# An antibody Fv at the helical face of a YCII-related domain-containing protein

The starting design was an antibody Fv whose loops lay across a mostly helical surface of its target, a YCII-related domain-containing protein.

Target: MYLVVGEQQMPAGTPEARRAQYAHMAEVVRQSPGFVRGWWGSDEADQEIGHALVVLDSREHALEFAATVARYVPDLRLRVVAVDVTASAP

Starting design: VH: QVQLVQSGAEVKKPGASVKVSCKASGYKSTSDIIHWVRQAPGQGLEWMGRILVVFGITKYAPRLQDRVTMTRDTSTSTVYMELSSLRSEDTAVYYCARELFWGRDDFDVWGQGTTVTVSS VL: DVVMTQSPLSLPVTLGQPASISCKSSQSLLDSLGKSYLNWFQQRPGQSPRRLIYKVSNRASGVPDRFSGSGSGTDFTLKISRVEAEDVGVYYCMQSEHDPWTFGQGTRLEIK

Folding the sequences together gives this model.
């Protein structure tokens, strides 16, 4: 499994406006080949910074995902992480 | 069937504006990119720009940047291309074409074309 | 802007014979993942363009296997192994790696 971690400067606005934007992002992202799960939220220290964490099922899908997003969505910083270990609450 | 259906032919005078619509039917998608391409009579194809529908993010050809505007209405699955300050050289067939955002499936579906004639 | 140069611009072909169209780009069309974004379209008289080939060599759905694409980087070729009467029209290459997206001038294929 692979994790794509993104951050971008969000436009100033209300929490409701940010939530709506995140919902639009989620709708697009969940259609990506190999999408497993994702989270979108605001940085605790600076609500103008948005974070996204997206799990993809393979390296190929994660690299294609990141390349596509970087091409068409400006001002977004991405990192692709190979997931070596997972854990969940008992 | 997956289709892009465009608005009908237009006749305009120099200096006017034209707004052409492109309606998606037979599918629902929020991740489409809609492009506009025009073809003057007897000429080749010229890319005008694109809109990433869900976010309204646009990119225009530099030659047309000052005169073209692309917008969308997600509730009706329709995008619009408006070209202002029309000149006789803007006489062309205007096509919309779809890019699938994921997979980079460029121009798999084309609209039927809209003829715009600019004459005095 | 990336210039796309097609050769030949006019292509008279005897029915049943092969045809070949060259397309050259002024810049590489490779992305960071090693994929090239070169596409081929056919436009029959009075119709919208129809996609034949995408990403150099992938045939679009419903396109006969007599059509094939090849090339990489800056040099690309569309081949028709045996030309049929229905193949008459204008063929365009298009690059989709660099903004603005650009087309070749077109190659008019006719049966002689």
């Amino acid at each position: 499994m692979y994790l794509v971690v993104g951050e971008q400067q969000m436009p100033a606005g209300t929490p409701e406006a940010r939530r709506a934007q995140y919902a639009h992002m989620a709708e697009v992202v969940r259609q990506s080949p190999g999408f497993v799960r994702g989270w979108w939220g605001s940085d605790e220290a600076d609500q103008e910074i948005g974070h996204a964490l997206v799990v993809l099922d393979s390296r190929e899908h994660a690299l294609e995902f990141a390349a596509t997003v970087a091409r068409y969505v400006p001002d977004l910083r991405l990192r692709v992480v190979a997931v070596d270990v997972t854990a969940s609450a008992p | 069937q997956v289709q892009l259906v465009q608005s009908g032919a237009e006749v305009k005078k120099p200096g006017a504006s034209v707004k052409v619509s492109c309606k998606a039917s037979g599918y629902k998608s929020t991740s489409d990119i809609i492009h506009w391409v025009r073809q003057a009579p007897g000429q080749g194809l010229e890319w005008m720009g694109r809109i990433l529908v869900v976010f309204g993010i646009t990119k225009y050809a530099p030659r047309l940047q000052d005169r073209v505007t692309m917008t969308r209405d997600t509730s009706t699955s329709t995008v619009y291309m408006e070209l202002s300050s029309l000149r006789s050289e803007d006489t062309a067939v205007y096509y919309c074409a779809r890019e699938l955002f994921w997979g980079r499936d460029d121009f798999d579906v084309w609209g039927q074309g809209t003829t715009v004639t600019v004459s005095s | 802007d990336v210039v796309m140069t097609q050769s030949p611009l006019s292509l008279p072909v005897t029915l049943g014979q092969p045809a070949s169209i060259s397309c050259k780009s002024s810049q590489s069309l490779l992305d960071s993942l090693g994929k090239s974004y070169l596409n081929w379209f056919q436009q029959r008289p009075g119709q919208s363009p129809r996609r034949l080939i995408y990403k150099v060599s992938n045939r679009a759905s419903g396109v006969p296997d007599r059509f094939s694409g090849s090339g990489s980087g800056t040099d690309f070729t569309l081949k028709i192994s045996r030309v049929e009467a229905e193949d008459v029209g204008v063929y365009y290459c298009m690059q989709s790696e660099h903004d603005p997206w650009t087309f070749g001038q077109g190659t008019r294929l006719e049966i002689k």

Binder residues carry H: for the heavy chain or L: for the light chain, and target residues have no prefix. Numbering is sequential along each chain. All structures and effects were computed, with no experimental measurement.

CDR-H1 and CDR-H2 met the helix bearing His24, Val28 and Gln31. CDR-H3 reached between it and a second helix bearing Thr68 and Tyr72, which the light chain contacted at Leu63, Glu64 and Arg71. Each mutant was made from, and compared with, the best design so far, called the parent.

## CDR-H3 and the flanking loops

The first mutant was H:p.Trp102Met + L:p.Lys35Asp. H:Trp102 had hydrogen-bonded to the Val28 backbone and nestled among Val28, Gln31, Ser32, Pro33, Phe65, Thr68 and Val69, while L:Lys35 had formed a salt bridge with Glu64. Predicted affinity fell. Methionine covered a smaller patch without the hydrogen bond, and aspartate lost the bridge. Either loss could have been responsible.

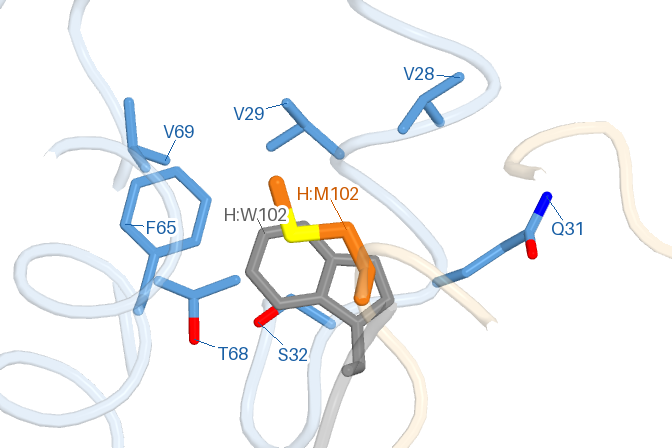
H:p.Trp102Met near Val28, Ser32 and Phe65, with the old side chain gray, the new one orange and target residues blue. Here and below, any dashes link polar atoms that lie close in one sampled model; a bond that most other predictions lack is treated as absent in the text.

In H:p.Thr30Ala + H:p.Val53Pro, the threonine had touched Glu27 and hydrogen-bonded to Gln31, whereas the valine had no regular target partner. The modelled interaction was essentially unchanged, and the parent was kept. Alanine only grazed the helix and proline made no lasting contact, suggesting that this hydrogen bond was dispensable.

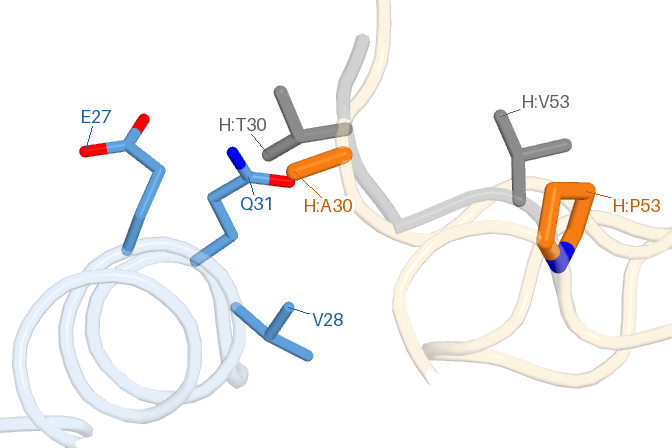
H:p.Thr30Ala + H:p.Val53Pro with Glu27, Val28 and Gln31.

H:p.Arg50Gln + H:p.Arg104Ser replaced two arginines resting against Tyr72. H:Arg104 had also hydrogen-bonded to that tyrosine and lain against the like-charged Arg71. This mutant was expected to be a weaker binder. Glutamine scarcely reached Tyr72 and serine fell out of contact, so lost packing probably outweighed any relief of repulsion.

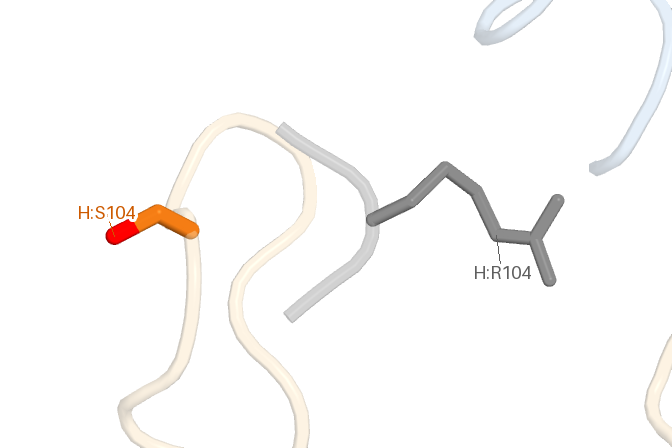
H:p.Arg104Ser, with the parent superimposed on the new pose.

Next came H:p.Phe101Asn + H:p.Trp102Gly + L:p.Ser96Glu. H:Phe101 had contacted Val28, Thr68 and Tyr72, H:Trp102 had spanned both helices, and L:Ser96 had brushed Arg71. Predicted affinity fell sharply. The complex could not be modelled reliably, plausibly because removing both rings stripped much of its nonpolar contact surface.

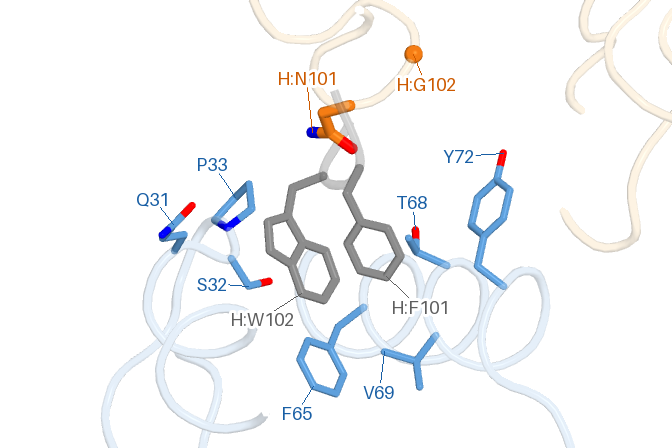
H:p.Phe101Asn + H:p.Trp102Gly overlaid on the parent's pose, near Phe65, Thr68 and Tyr72.

H:p.Phe101His + L:p.Leu33Met + L:p.Ser96Lys altered the same phenylalanine and serine, along with a leucine touching Leu63 and Glu64. The modelled interaction became much weaker, and no dependable pose emerged. A polar ring between the helices or a positive charge near Arg71 might have been to blame.

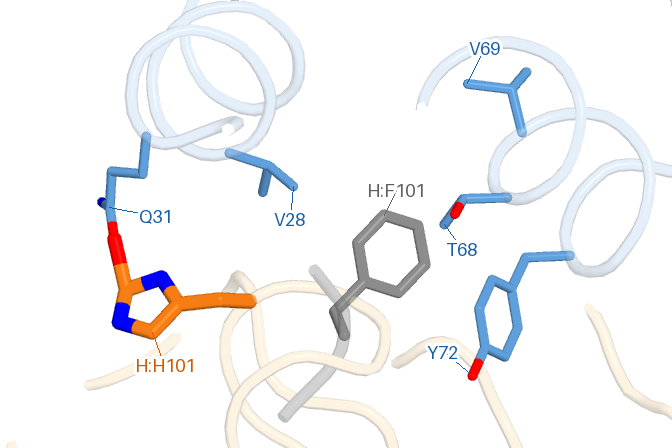
H:p.Phe101His among Val28, Thr68 and Tyr72.

With H:p.Thr30His + H:p.Phe101Asn + L:p.Glu97Gln, the changes fell on the threonine at Glu27 and Gln31, the phenylalanine between the helices, and a glutamate holding Arg71 through a salt bridge and a backbone hydrogen bond. Together they were predicted to destabilize the complex greatly. The pose shifted: histidine met His24, asparagine and glutamine made only glancing contacts, and H:Trp102 lost its hydrogen bond. Losing both a hydrophobic contact and a charge pair may have let the Fv slide.

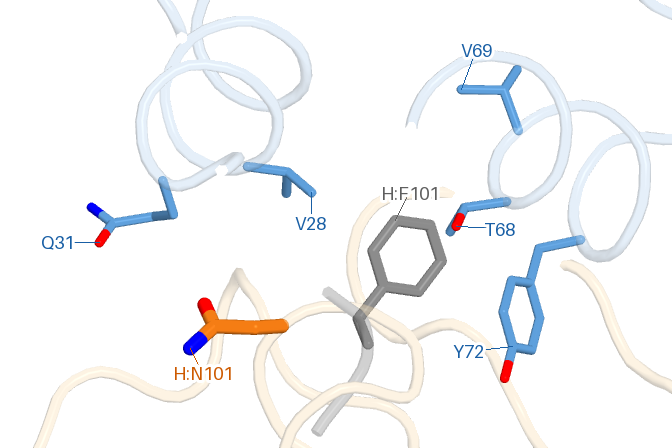
H:p.Phe101Asn beside Val28, Gln31 and Tyr72.

## Around Tyr72 and the light-chain edge

H:p.Arg50Lys + L:p.Leu33Tyr + L:p.Ser96Gln changed the residues touching Tyr72, the Leu63–Glu64 patch and, faintly, Arg71, respectively. A far weaker binder was predicted. Its placement was too uncertain for contacts to explain the result.

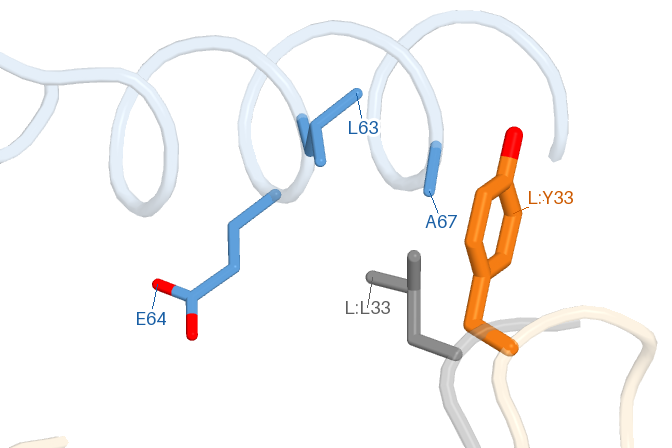
L:p.Leu33Tyr overlaid on the parent's pose, beside Leu63, Glu64 and Ala67.

H:p.Phe101Asp + H:p.Trp102Phe + L:p.Lys35His exchanged both rings lying between the helices and the lysine paired with Glu64. Predicted affinity dropped steeply, and the pose was unresolved. Burying aspartate in nonpolar surroundings was probably costly, and a phenyl ring cannot donate tryptophan's hydrogen bond.

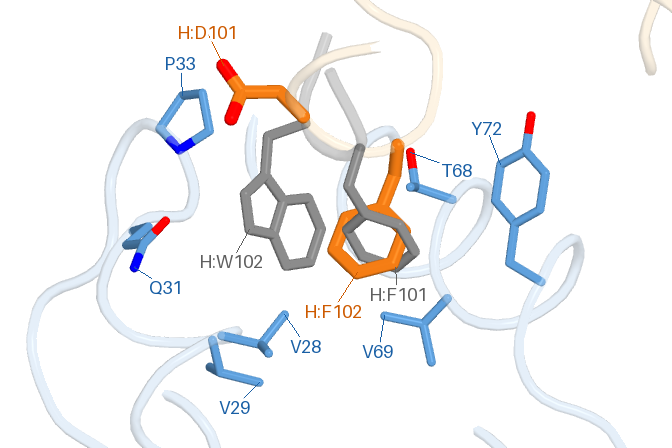
H:p.Phe101Asp + H:p.Trp102Phe placed on the parent's pose, near Val28, Thr68 and Tyr72.

In H:p.Ile33Phe + L:p.Glu97Trp, the isoleucine had leaned on Tyr72 and the glutamate had paired with Arg71. The modelled interaction weakened greatly. Each new ring touched its predecessor's partner, but the salt bridge and backbone hydrogen bond to Arg71 disappeared, as did the bond from H:Thr30 to Gln31. Added bulk seemed a poor exchange for these polar contacts.

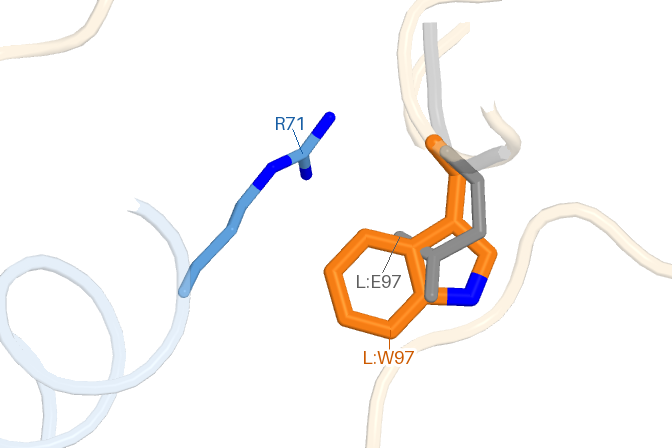
L:p.Glu97Trp next to Arg71.

H:p.Arg50Ala + H:p.Trp102Leu replaced the arginine on Tyr72 and the tryptophan bonded to Val28. The pair was predicted to destabilize the complex. Leucine retained part of the hydrophobic patch but offered no hydrogen bond, and neither alanine nor H:Arg104 held Tyr72. Thinner coverage of both sites was the likely cost.

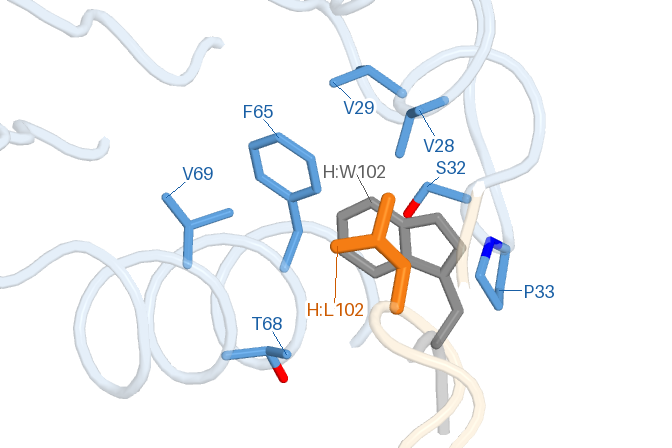
H:p.Trp102Leu among Val28, Val29, Phe65 and Thr68.

Before H:p.Arg50Phe + H:p.Phe101Ser + L:p.Leu33Arg, both heavy-chain residues had contacted Tyr72, and the leucine had covered Leu63 and Glu64. There was a large fall in predicted affinity. No trustworthy pose was obtained, though small, polar serine seemed ill suited to the space between the helices.

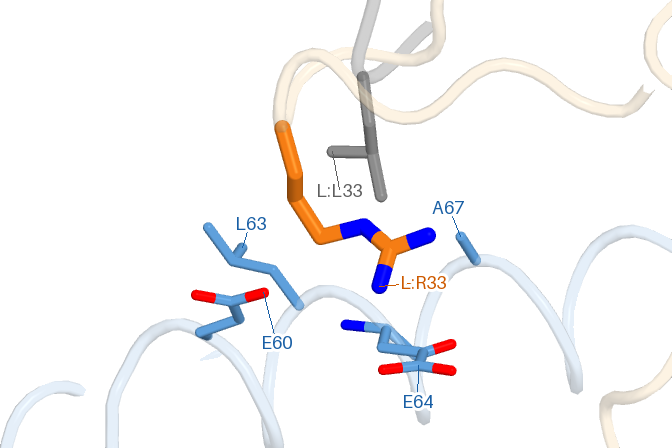
L:p.Leu33Arg with Glu60, Leu63, Glu64 and Ala67.

H:p.Arg50Lys + L:p.Leu33Gly again changed the arginine at Tyr72 and the leucine at Leu63 and Glu64. The result was expected to bind much more weakly. Neither new residue kept a contact, and the L:Lys35 salt bridge and L:Glu97 backbone hydrogen bond also went. Flexible glycine may have loosened CDR-L1, although its effect could not be separated from the lysine's.

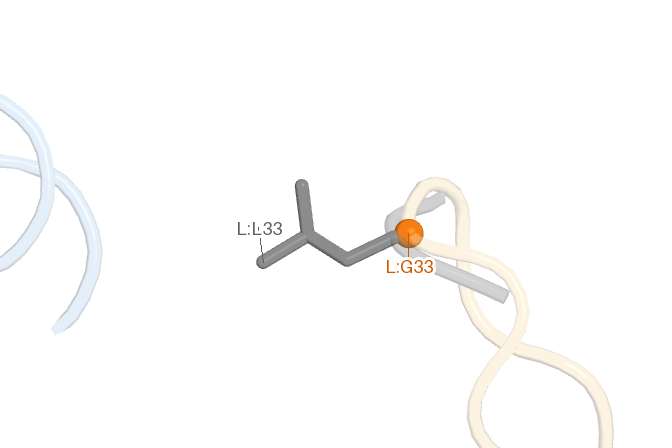
L:p.Leu33Gly, with the parent superimposed on the new pose.

## The two helices and Arg71

H:p.Phe55Leu + H:p.Phe101Leu replaced one ring lying on Gln21, His24, Met25 and Val28, and another on Val28, Thr68 and Tyr72. Predicted affinity rose, and this mutant became the parent. H:Leu55 kept His24, Met25 and Val28, while H:Leu101 kept Thr68 and Tyr72. No added contact explained the gain. Leucine may have fitted more easily while preserving the hydrophobic character that earlier replacements of H:Phe101 had given up.

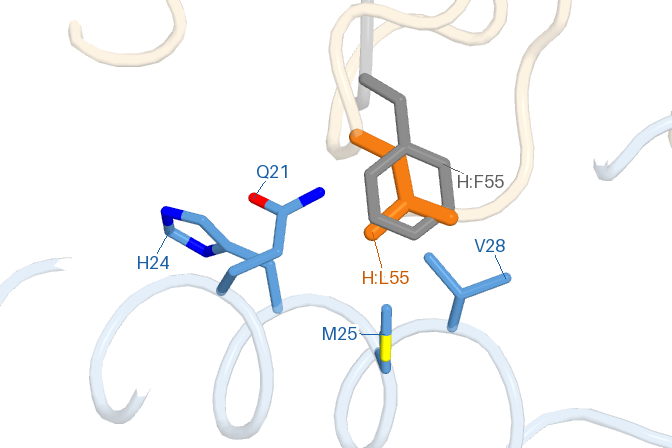
H:p.Phe55Leu against Gln21, His24, Met25 and Val28.

H:p.Leu101Met + H:p.Arg104Gln + L:p.Tyr37Phe followed. The leucine had touched Thr68 and Tyr72, the arginine had bonded to Tyr72 close to Arg71, and the light-chain tyrosine had lacked a stable contact. The modelled interaction grew stronger, and all three substitutions were carried forward. Methionine additionally reached Val69, glutamine left the interface, and Arg71 gained packing from L:Phe37 and a salt bridge from L:Asp31, while losing its backbone hydrogen bond from L:Glu97.

Removing a nearby positive charge may have helped Arg71 settle against the light chain. Yet H:Arg104 had also been removed in an earlier mutant of lower predicted affinity, so any benefit probably depended on the accompanying changes.

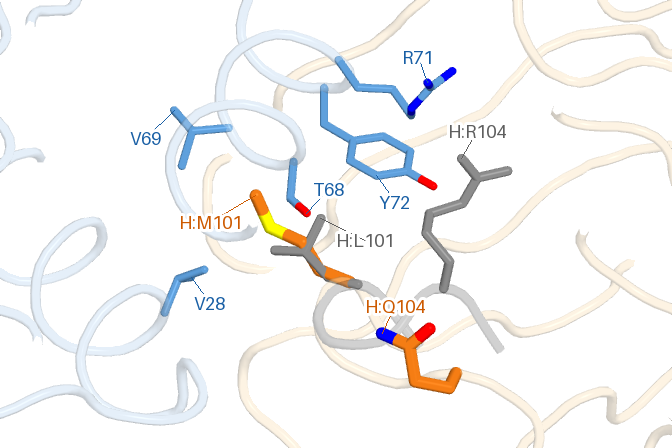
H:p.Leu101Met + H:p.Arg104Gln near Thr68, Val69, Arg71 and Tyr72.

## CDR-H2 and the rim

In this parent, H:p.Arg50Gln + L:p.Leu33Phe altered the arginine on Tyr72 and a leucine now touching Leu63, Glu64 and Ala67. Severe destabilization of the complex was predicted. Glutamine hardly met Tyr72 and phenylalanine lost Glu64. New contacts from H:Lys59 to the Arg71 backbone and from L:Trp101 to Tyr72 apparently could not make up for the poorer fit.

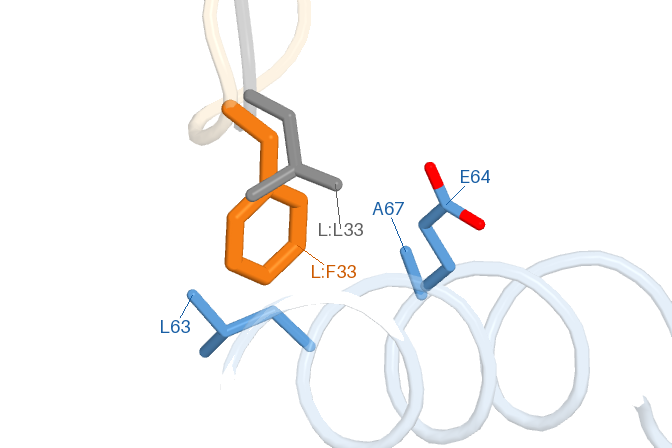
L:p.Leu33Phe beside Leu63, Glu64 and Ala67.

H:p.Thr30Ala + H:p.Thr58Ile replaced one threonine that touched Glu27 and bonded to its backbone, and another with no persistent target contact. Predicted affinity increased, and both substitutions were kept. Alanine sat against Glu27 and Val28, while isoleucine stayed off the target. A compact methyl group may have suited this spot, but the same alanine had brought no gain alongside H:p.Val53Pro. Its partner substitution or the altered parent could therefore have mattered.

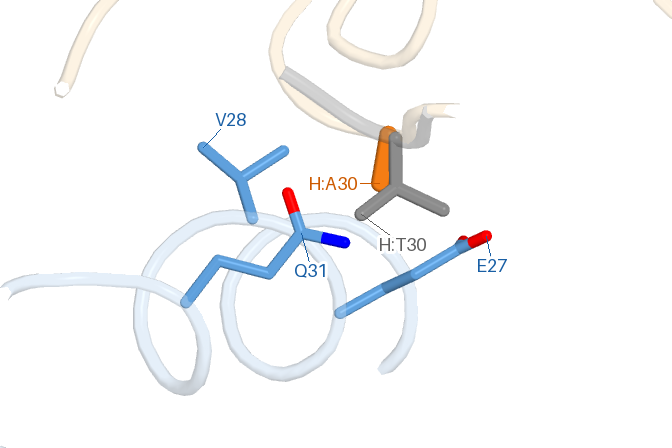
H:p.Thr30Ala with Glu27, Val28 and Gln31.

## What the target wants from a binder

That last mutant was the best overall and was expected to be a far stronger binder than the starting design. It carried H:p.Thr30Ala + H:p.Phe55Leu + H:p.Thr58Ile + H:p.Phe101Met + H:p.Arg104Gln + L:p.Tyr37Phe.

Final design: VH: QVQLVQSGAEVKKPGASVKVSCKASGYKSASDIIHWVRQAPGQGLEWMGRILVVLGIIKYAPRLQDRVTMTRDTSTSTVYMELSSLRSEDTAVYYCARELMWGQDDFDVWGQGTTVTVSS VL: DVVMTQSPLSLPVTLGQPASISCKSSQSLLDSLGKSFLNWFQQRPGQSPRRLIYKVSNRASGVPDRFSGSGSGTDFTLKISRVEAEDVGVYYCMQSEHDPWTFGQGTRLEIK

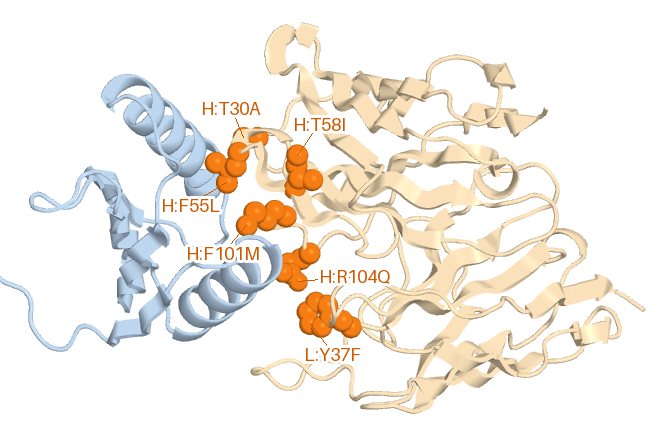
The final complex, with the target pale blue, the binder pale orange and side chains differing from the start as orange spheres.

Because substitutions always came in groups, preferences at single positions remained inferences. The predictions favored a hydrophobic centre, with H:Trp102 spanning the helices and bonding to the Val28 backbone, and a flexible nonpolar neighbour such as H:Met101. Modest nonpolar side chains, as in H:Ala30, H:Val54 and H:Leu55, suited the first helix.

On the second helix, they favored keeping H:Ile33, H:Arg50 and the hydrogen-bonding H:Glu99 around Tyr72, with L:Leu33 against Leu63. Charges were best met by their opposites: L:Lys35 for Glu64, and L:Asp31 and L:Glu97 for Arg71, with L:Phe37 packed alongside and neutral H:Gln104 in place of arginine. The predictions argued against polar residues at heavy-chain position 101, smaller replacements for H:Trp102, exchanging H:Arg50 or L:Leu33, and breaking the salt bridges to Glu64 and Arg71.